Designing a nanobody against CutA

The nanobody in this run covers a patch of CutA, a divalent-cation tolerance protein from Campylobacterales, where a helix runs into a loop. Beside them lie strands bearing tyrosines and acidic side chains. The structures and binding outcomes here are all predictions, with no measurements behind them.

The target sequence is: MNYCIIQTTYDKKKIASKVATMLLAKKLAACIQLNKIKSFYTYENKLHKDSEYILSIKTKKSKYDEIQSFIKATHPYNLPEIICIDITNASEEYLQWIEENVE

The starting nanobody, our first parent sequence, is: QVQLQESGGGLVQAGGSLRLSCAASGTTLSINNMGWYRQAPGKERELVAGINSGGTTYYADSVKGRFTISRDNAKNTVYLQMNSLKPEDTAVYYCAVYVAEDYDPREYEQYWGQGTQVTVSS

Predicted starting complex, target first:
Amino acid sequence: MNYCIIQTTYDKKKIASKVATMLLAKKLAACIQLNKIKSFYTYENKLHKDSEYILSIKTKKSKYDEIQSFIKATHPYNLPEIICIDITNASEEYLQWIEENVE
Amino acid sequence: QVQLQESGGGLVQAGGSLRLSCAASGTTLSINNMGWYRQAPGKERELVAGINSGGTTYYADSVKGRFTISRDNAKNTVYLQMNSLKPEDTAVYYCAVYVAEDYDPREYEQYWGQGTQVTVSS
């Protein structure tokens, strides 16, 4: 299947919202969901607990490299989370809608 | 106290070139992303180009193929080579950087330069 969800995180809602708006304006994504999350991770043997905002970017897999480059080149973090999750099943009508709104 | 020193703006005729520089000083911490933004009168500030520490770049569609962003990590300096300039490129150009914080890889501070005027005459 040629569709995916790309996820990345930001520490500030305003930054996440701006990124979502830019991706939609460039027609790199059909829909982007923004959620507040708690992130737990270990770095240099210390536990970190952060409040973050995750973007779930509904798009075509063919757009991953362009989206990754944009996020890498603009992200405030030293090592941003950028992952691609394949959509293995979805309604045909929803997939058609993604196709029509991503160029 | 991170300080950003911008230079290279000015007046140039359409078709000409300018090279902007922005040097960051006052920190020994890593600089994550560096970028150039611009704001024309009556318009919102827009991202023109960005570059991460590893050299991955982004360009706004309006400047792609004409502008080149680069960085010298040893000097903490970002450059914007602007070729084939058009009157539509007239704006105040701002440098911005994200500086990492120690012991939390997701903490950073953002700093902005004061801006440099670029004016492209027809």

Residues are numbered sequentially along each chain, without an antibody numbering scheme. Every substitution is in the nanobody.

What does Y103K+D104L+R106E do to CDR3? It ranks far worse, and the nanobody can no longer be placed reliably. In the parent sequence, Tyr103 rests against target Glu44, Asp104 hydrogen-bonds to target Tyr41, and Arg106 forms a salt bridge with target Glu52. Putting a glutamate opposite Glu52 probably turns attraction into repulsion, though the other changes may contribute.

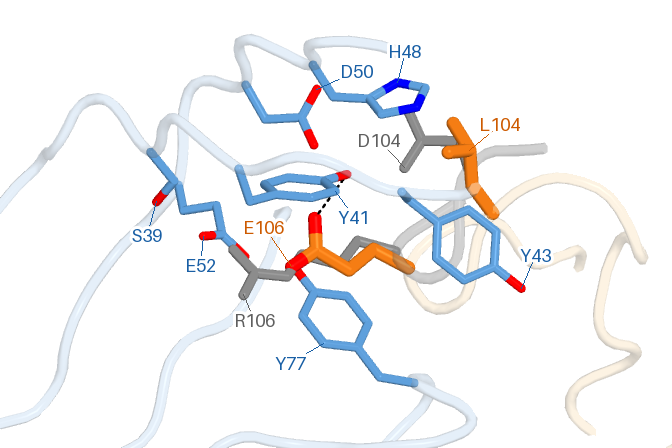
R106E and D104L near target Tyr41, Asp50 and Glu52, with old side chains in gray, new ones in orange and target residues in blue. The close-ups each come from a single predicted structure, whose polar contacts are dashed; the discussion ignores those that don't recur across predictions.

How does N33P+T56S+T57I fare? The calculation strongly disfavors it and finds no dependable binding mode. Asn33 in CDR1 had hydrogen-bonded to the backbone of target Lys72 and His75, which proline cannot do. In CDR2, Thr56 had leaned on target Ser69 and Lys72, while Thr57 only grazed the helix.

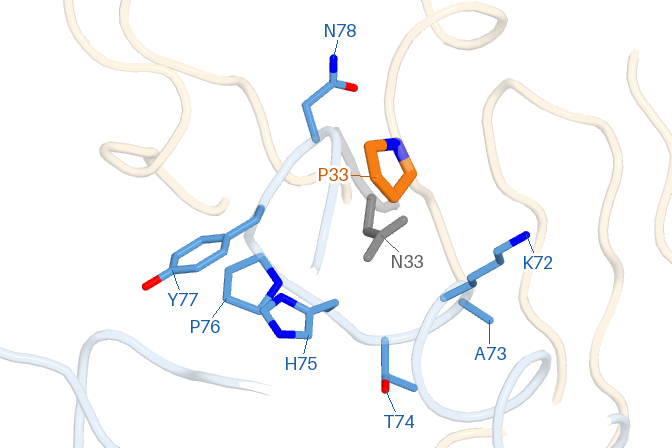
N33P beside target Lys72, Thr74 and His75.

What about N33Y+T56I+R106M? This also ranks far worse, with the docking uncertain. Tyrosine may be too large for Asn33's place against the target backbone, isoleucine removes Thr56's hydroxyl, and methionine has no charge to offer target Glu52.

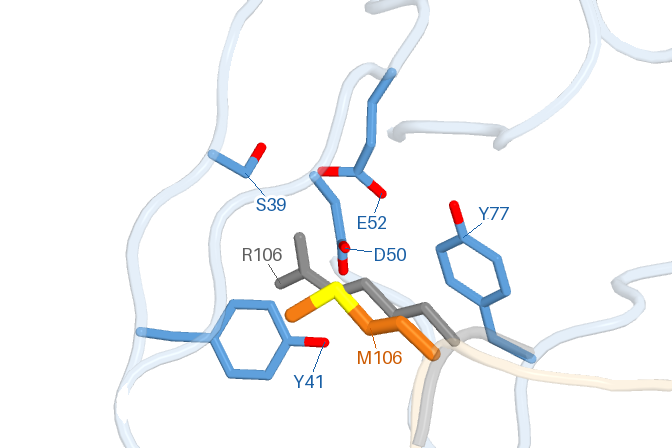
R106M near target Tyr41, Glu52 and Tyr77.

Does N33T+Y103H+R106W help? It is predicted to diminish binding sharply, leaving no trustworthy pose. The parent's Arg106 lies against target Tyr41 and Tyr77 while pairing with Glu52. Tryptophan could meet the rings but cannot make the salt bridge.

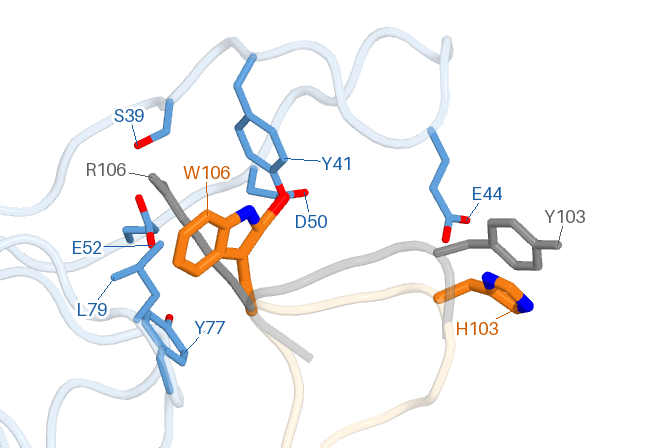
R106W and Y103H near target Tyr41, Glu44 and Glu52.

And N33T alone? It ranks better and becomes the parent sequence. Thr33 keeps the contact with target Thr74 and the hydrogen bond to the His75 backbone, but gives up the bond to Lys72. A compact polar side chain seems to fit well here, although the contacts alone do not explain the gain. The previous trial's loss therefore probably came from Y103H, R106W or both.

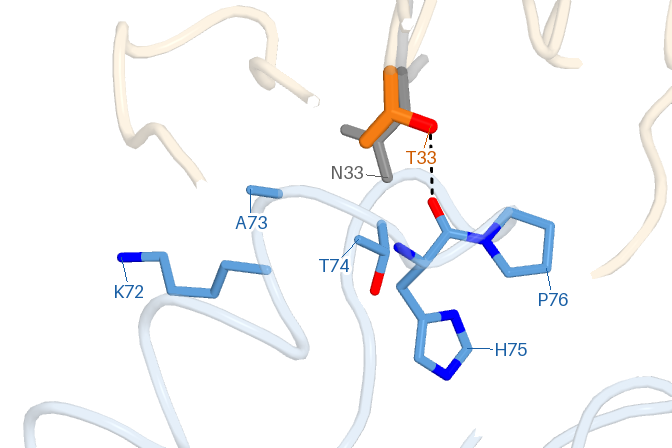
N33T beside target Lys72, Thr74 and His75.

Where does S53K+Y98H+D104S lead? The ranking is about level, so the parent sequence stays. Lys53 in CDR2 brushes target Asn78, and His98 in CDR3 meets target Pro76 as the tyrosine did. Ser104 removes a negative charge near target Asp50 and keeps the hydrogen bond to Tyr41, but loses the one to His48. Small gains and losses may cancel.

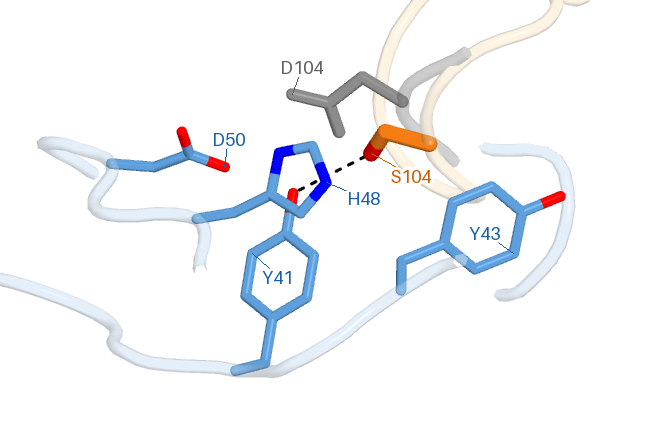
D104S among target Tyr41, His48 and Asp50.

What happens with E101L+P105W+E107G? These CDR3 substitutions are predicted to boost binding, and all are carried forward. Pro105 already touched target Tyr41 and Tyr43, and the broader tryptophan also reaches Leu79. That added hydrophobic contact is a plausible cause. Positions 101 and 107 make no lasting contact before or after, but losing their negative charges could also matter. Nanobody Asp104, meanwhile, loses its hydrogen bond to target His48.

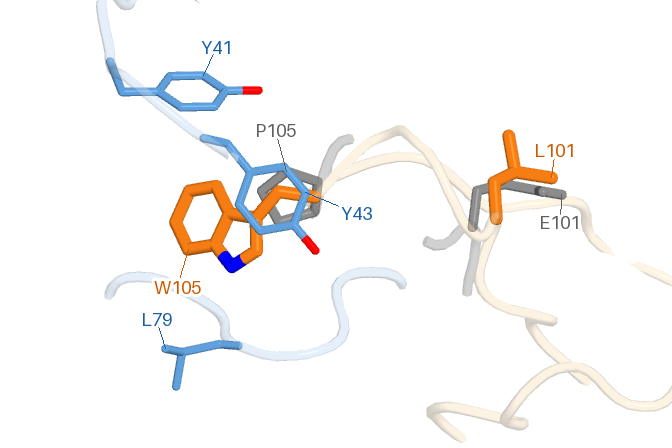
P105W and E101L, shown with target Tyr41, Tyr43 and Leu79.

How does T33I+Y58Q+D104S compare with this new parent? It ranks worse. Ile33 sits against target Ala73, Thr74 and His75 but lacks threonine's hydrogen bond. Tyr58 in CDR2 had spread across target Met22, Lys26, Phe70 and Thr74, whereas glutamine keeps only Phe70. Ser104 merely skims the target's tyrosines. New hydrogen bonds from nanobody Asn52 and Tyr59 apparently do not make up the difference.

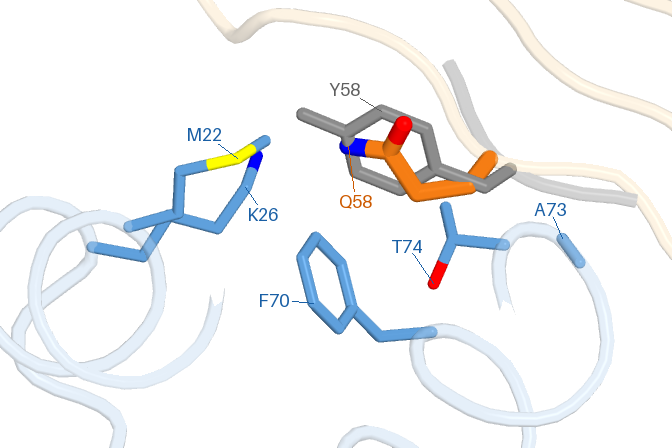
Y58Q near target Met22, Lys26, Phe70 and Thr74.

What is the effect of N32V+T33L+T56L? The calculation disfavors it heavily, though the nanobody still docks. Val32 and Leu33 in CDR1 lose the hydrogen bonds to the backbone of target Pro76 and His75, and Leu56 touches Lys72 but no longer Ser69. The backbone bond between nanobody Ile51 and target Ala73 also goes. Greasy side chains seem a poor exchange for polar ones along this exposed backbone.

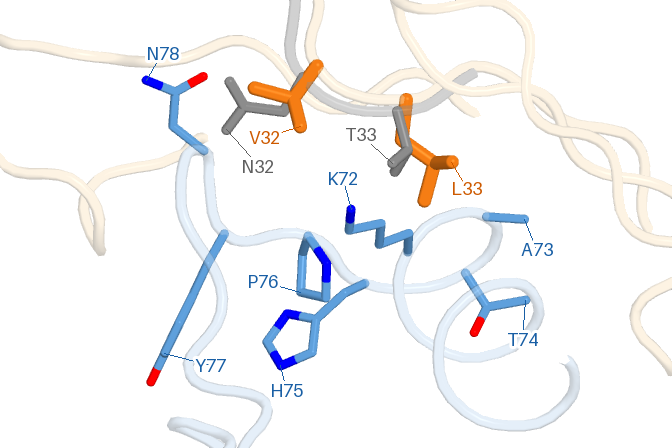
N32V and T33L along target Thr74, His75, Pro76 and Asn78.

Is T33P+W105R+Y108F an improvement? It ranks far worse, and no credible complex emerges. Proline removes Thr33's hydrogen-bonding group, and arginine puts a charge where Trp105 met target Tyr41, Tyr43 and Leu79. Phenylalanine lacks the hydroxyl that lets Tyr108 in CDR3 hydrogen-bond to target Asp11.

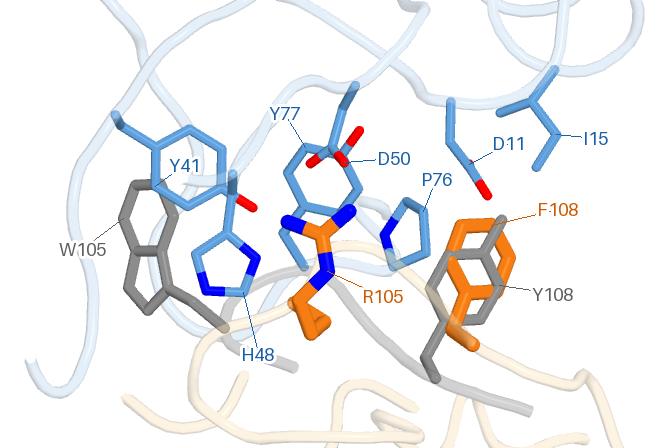
W105R and Y108F overlaid on the parent's pose, near target Asp11, Tyr41 and Tyr77.

What comes of N32S+R106H+Y108F? Predicted binding falls steeply and the pose becomes uncertain. Serine may be too short to reach the target Pro76 backbone as Asn32 did. Histidine, shorter than arginine and mostly neutral, is a poor partner for target Glu52, and Phe108 again cannot bond to Asp11.

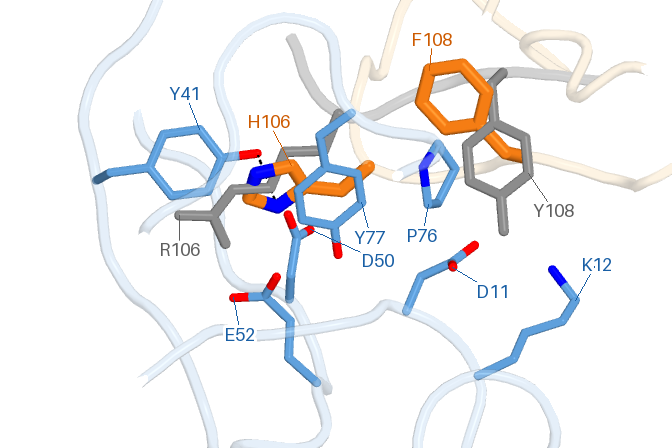
R106H and Y108F near target Asp11, Glu52 and Tyr77.

How is T56L+D104L+R106F received? It is strongly disfavored by the calculation, which cannot settle on a placement. Leu104 removes a like charge near target Asp50, but Phe106 forfeits the salt bridge to Glu52, and Leu56 replaces the small polar residue beside Ser69 and Lys72. Any relief from repulsion appears to be outweighed.

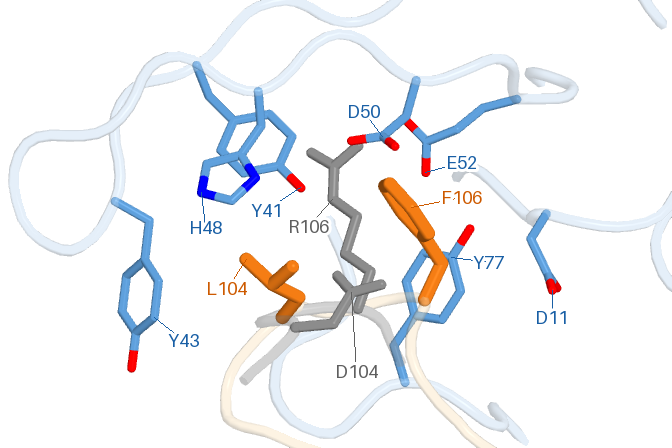
R106F and D104L near target Tyr41, Asp50 and Glu52.

What does I51L+T57W+Y98M bring? It ranks far worse, again without a reliable pose. Ile51 in CDR2 bonded to target Ala73 through its backbone, which leucine could in principle also do, so the contacts give no clear explanation. Tryptophan may crowd the helix that Thr57 only grazed, and methionine removes the ring that met target His75 and Pro76.

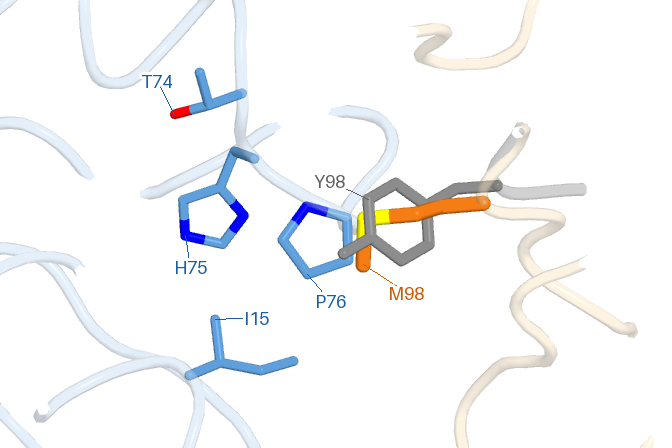
Y98M overlaid on the parent's pose, beside target His75 and Pro76.

Does G50P+Y58R+Y103D change the picture? It is predicted to diminish binding greatly, with no convincing docked structure. Proline could distort the nanobody's backbone where Gly50 approaches target Ala73. Arginine replaces Tyr58's ring with a positive charge near target Lys26. Tyr103 had only slight contact with target His48, so its part is unclear.

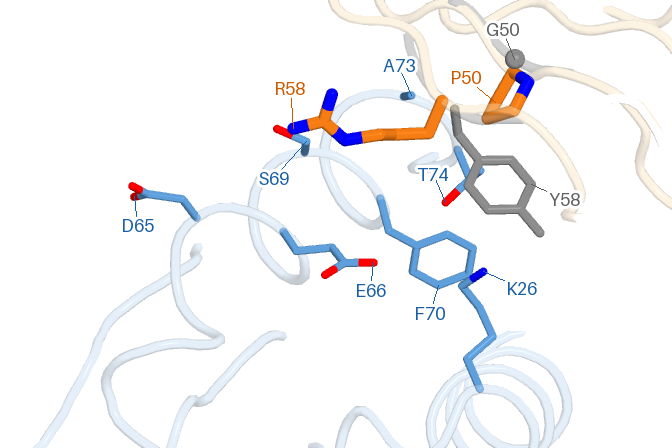
Y58R and G50P overlaid on the parent's pose, near target Lys26, Phe70 and Ala73.

What about S53K+Y98H+D102G? This is favored by the calculation and becomes the parent sequence. Lys53 now hydrogen-bonds to target Asn78, His98 keeps Pro76 but leaves His75, and Gly102 gives up a faint contact with Tyr43. Nanobody Trp105 gains a backbone hydrogen bond to target Leu79, perhaps because glycine lets CDR3 settle closer. S53K and Y98H came out level earlier, but with another partner and parent, so D102G cannot take sole credit.

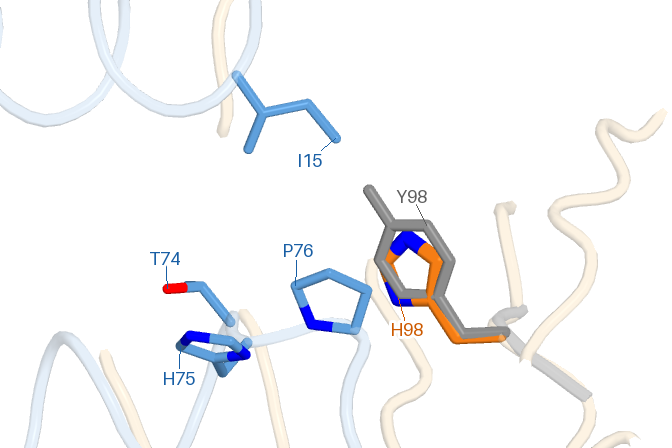
Y98H beside target Thr74, His75 and Pro76.

How does Y58E+W105T+Y108L turn out? It ranks far worse, and the placement is unresolved. Each substitution removes an aromatic ring: Tyr58 from target Phe70, Trp105 from Tyr41, Tyr43 and Leu79, and Tyr108 from Asp11, Pro76 and Tyr77. The smaller replacements probably cannot cover those surfaces.

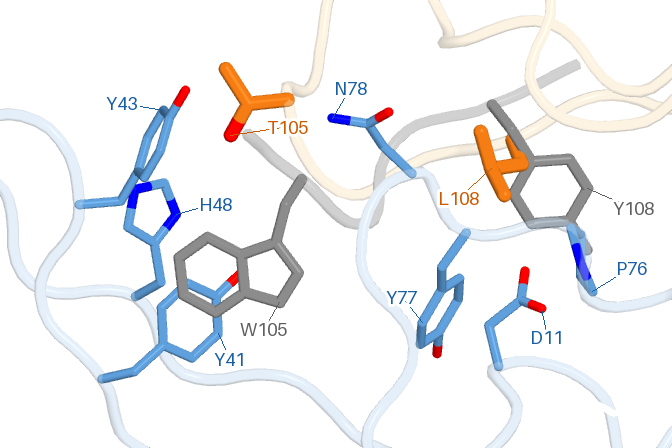
W105T and Y108L overlaid on the parent's pose, near target Asp11, Tyr41, Tyr43 and Tyr77.

The best design overall carries N33T+S53K+Y98H+E101L+D102G+P105W+E107G. It ranks far better than the start, and its predicted interface is moderately confident.

Its sequence is: QVQLQESGGGLVQAGGSLRLSCAASGTTLSINTMGWYRQAPGKERELVAGINKGGTTYYADSVKGRFTISRDNAKNTVYLQMNSLKPEDTAVYYCAVHVALGYDWRGYEQYWGQGTQVTVSS

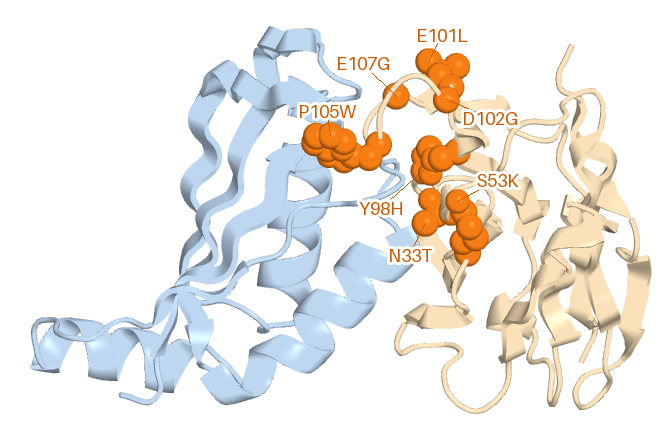
The final complex, with the target in pale blue, the nanobody in pale orange and side chains that differ from the start as orange spheres.

So what does this surface want? Along the target backbone at His75 and Pro76, the predictions favor compact hydrogen-bonding side chains, namely nanobody Asn32 and Thr33. The neighboring helix is met by a small polar Thr56, an aromatic Tyr58 against Phe70 and a backbone bond from Ile51 to Ala73. Framework Asp61 pairs with target Lys26, and Lys53 reaches target Asn78, though neither was tested alone.

In CDR3, the predictions favor a large aromatic at 105 over target Tyr41, Tyr43 and Leu79, and a tyrosine at 108 for Asp11, Pro76 and Tyr77. They also favor arginine at 106, which in the final design forms salt bridges with both target Asp50 and Glu52.

The calculation argues against replacing Arg106, stripping the rings from 58, 105 or 108, and putting proline or bulky hydrophobic residues at 33. Only N33T was tried by itself, so the remaining preferences are inferred from combinations.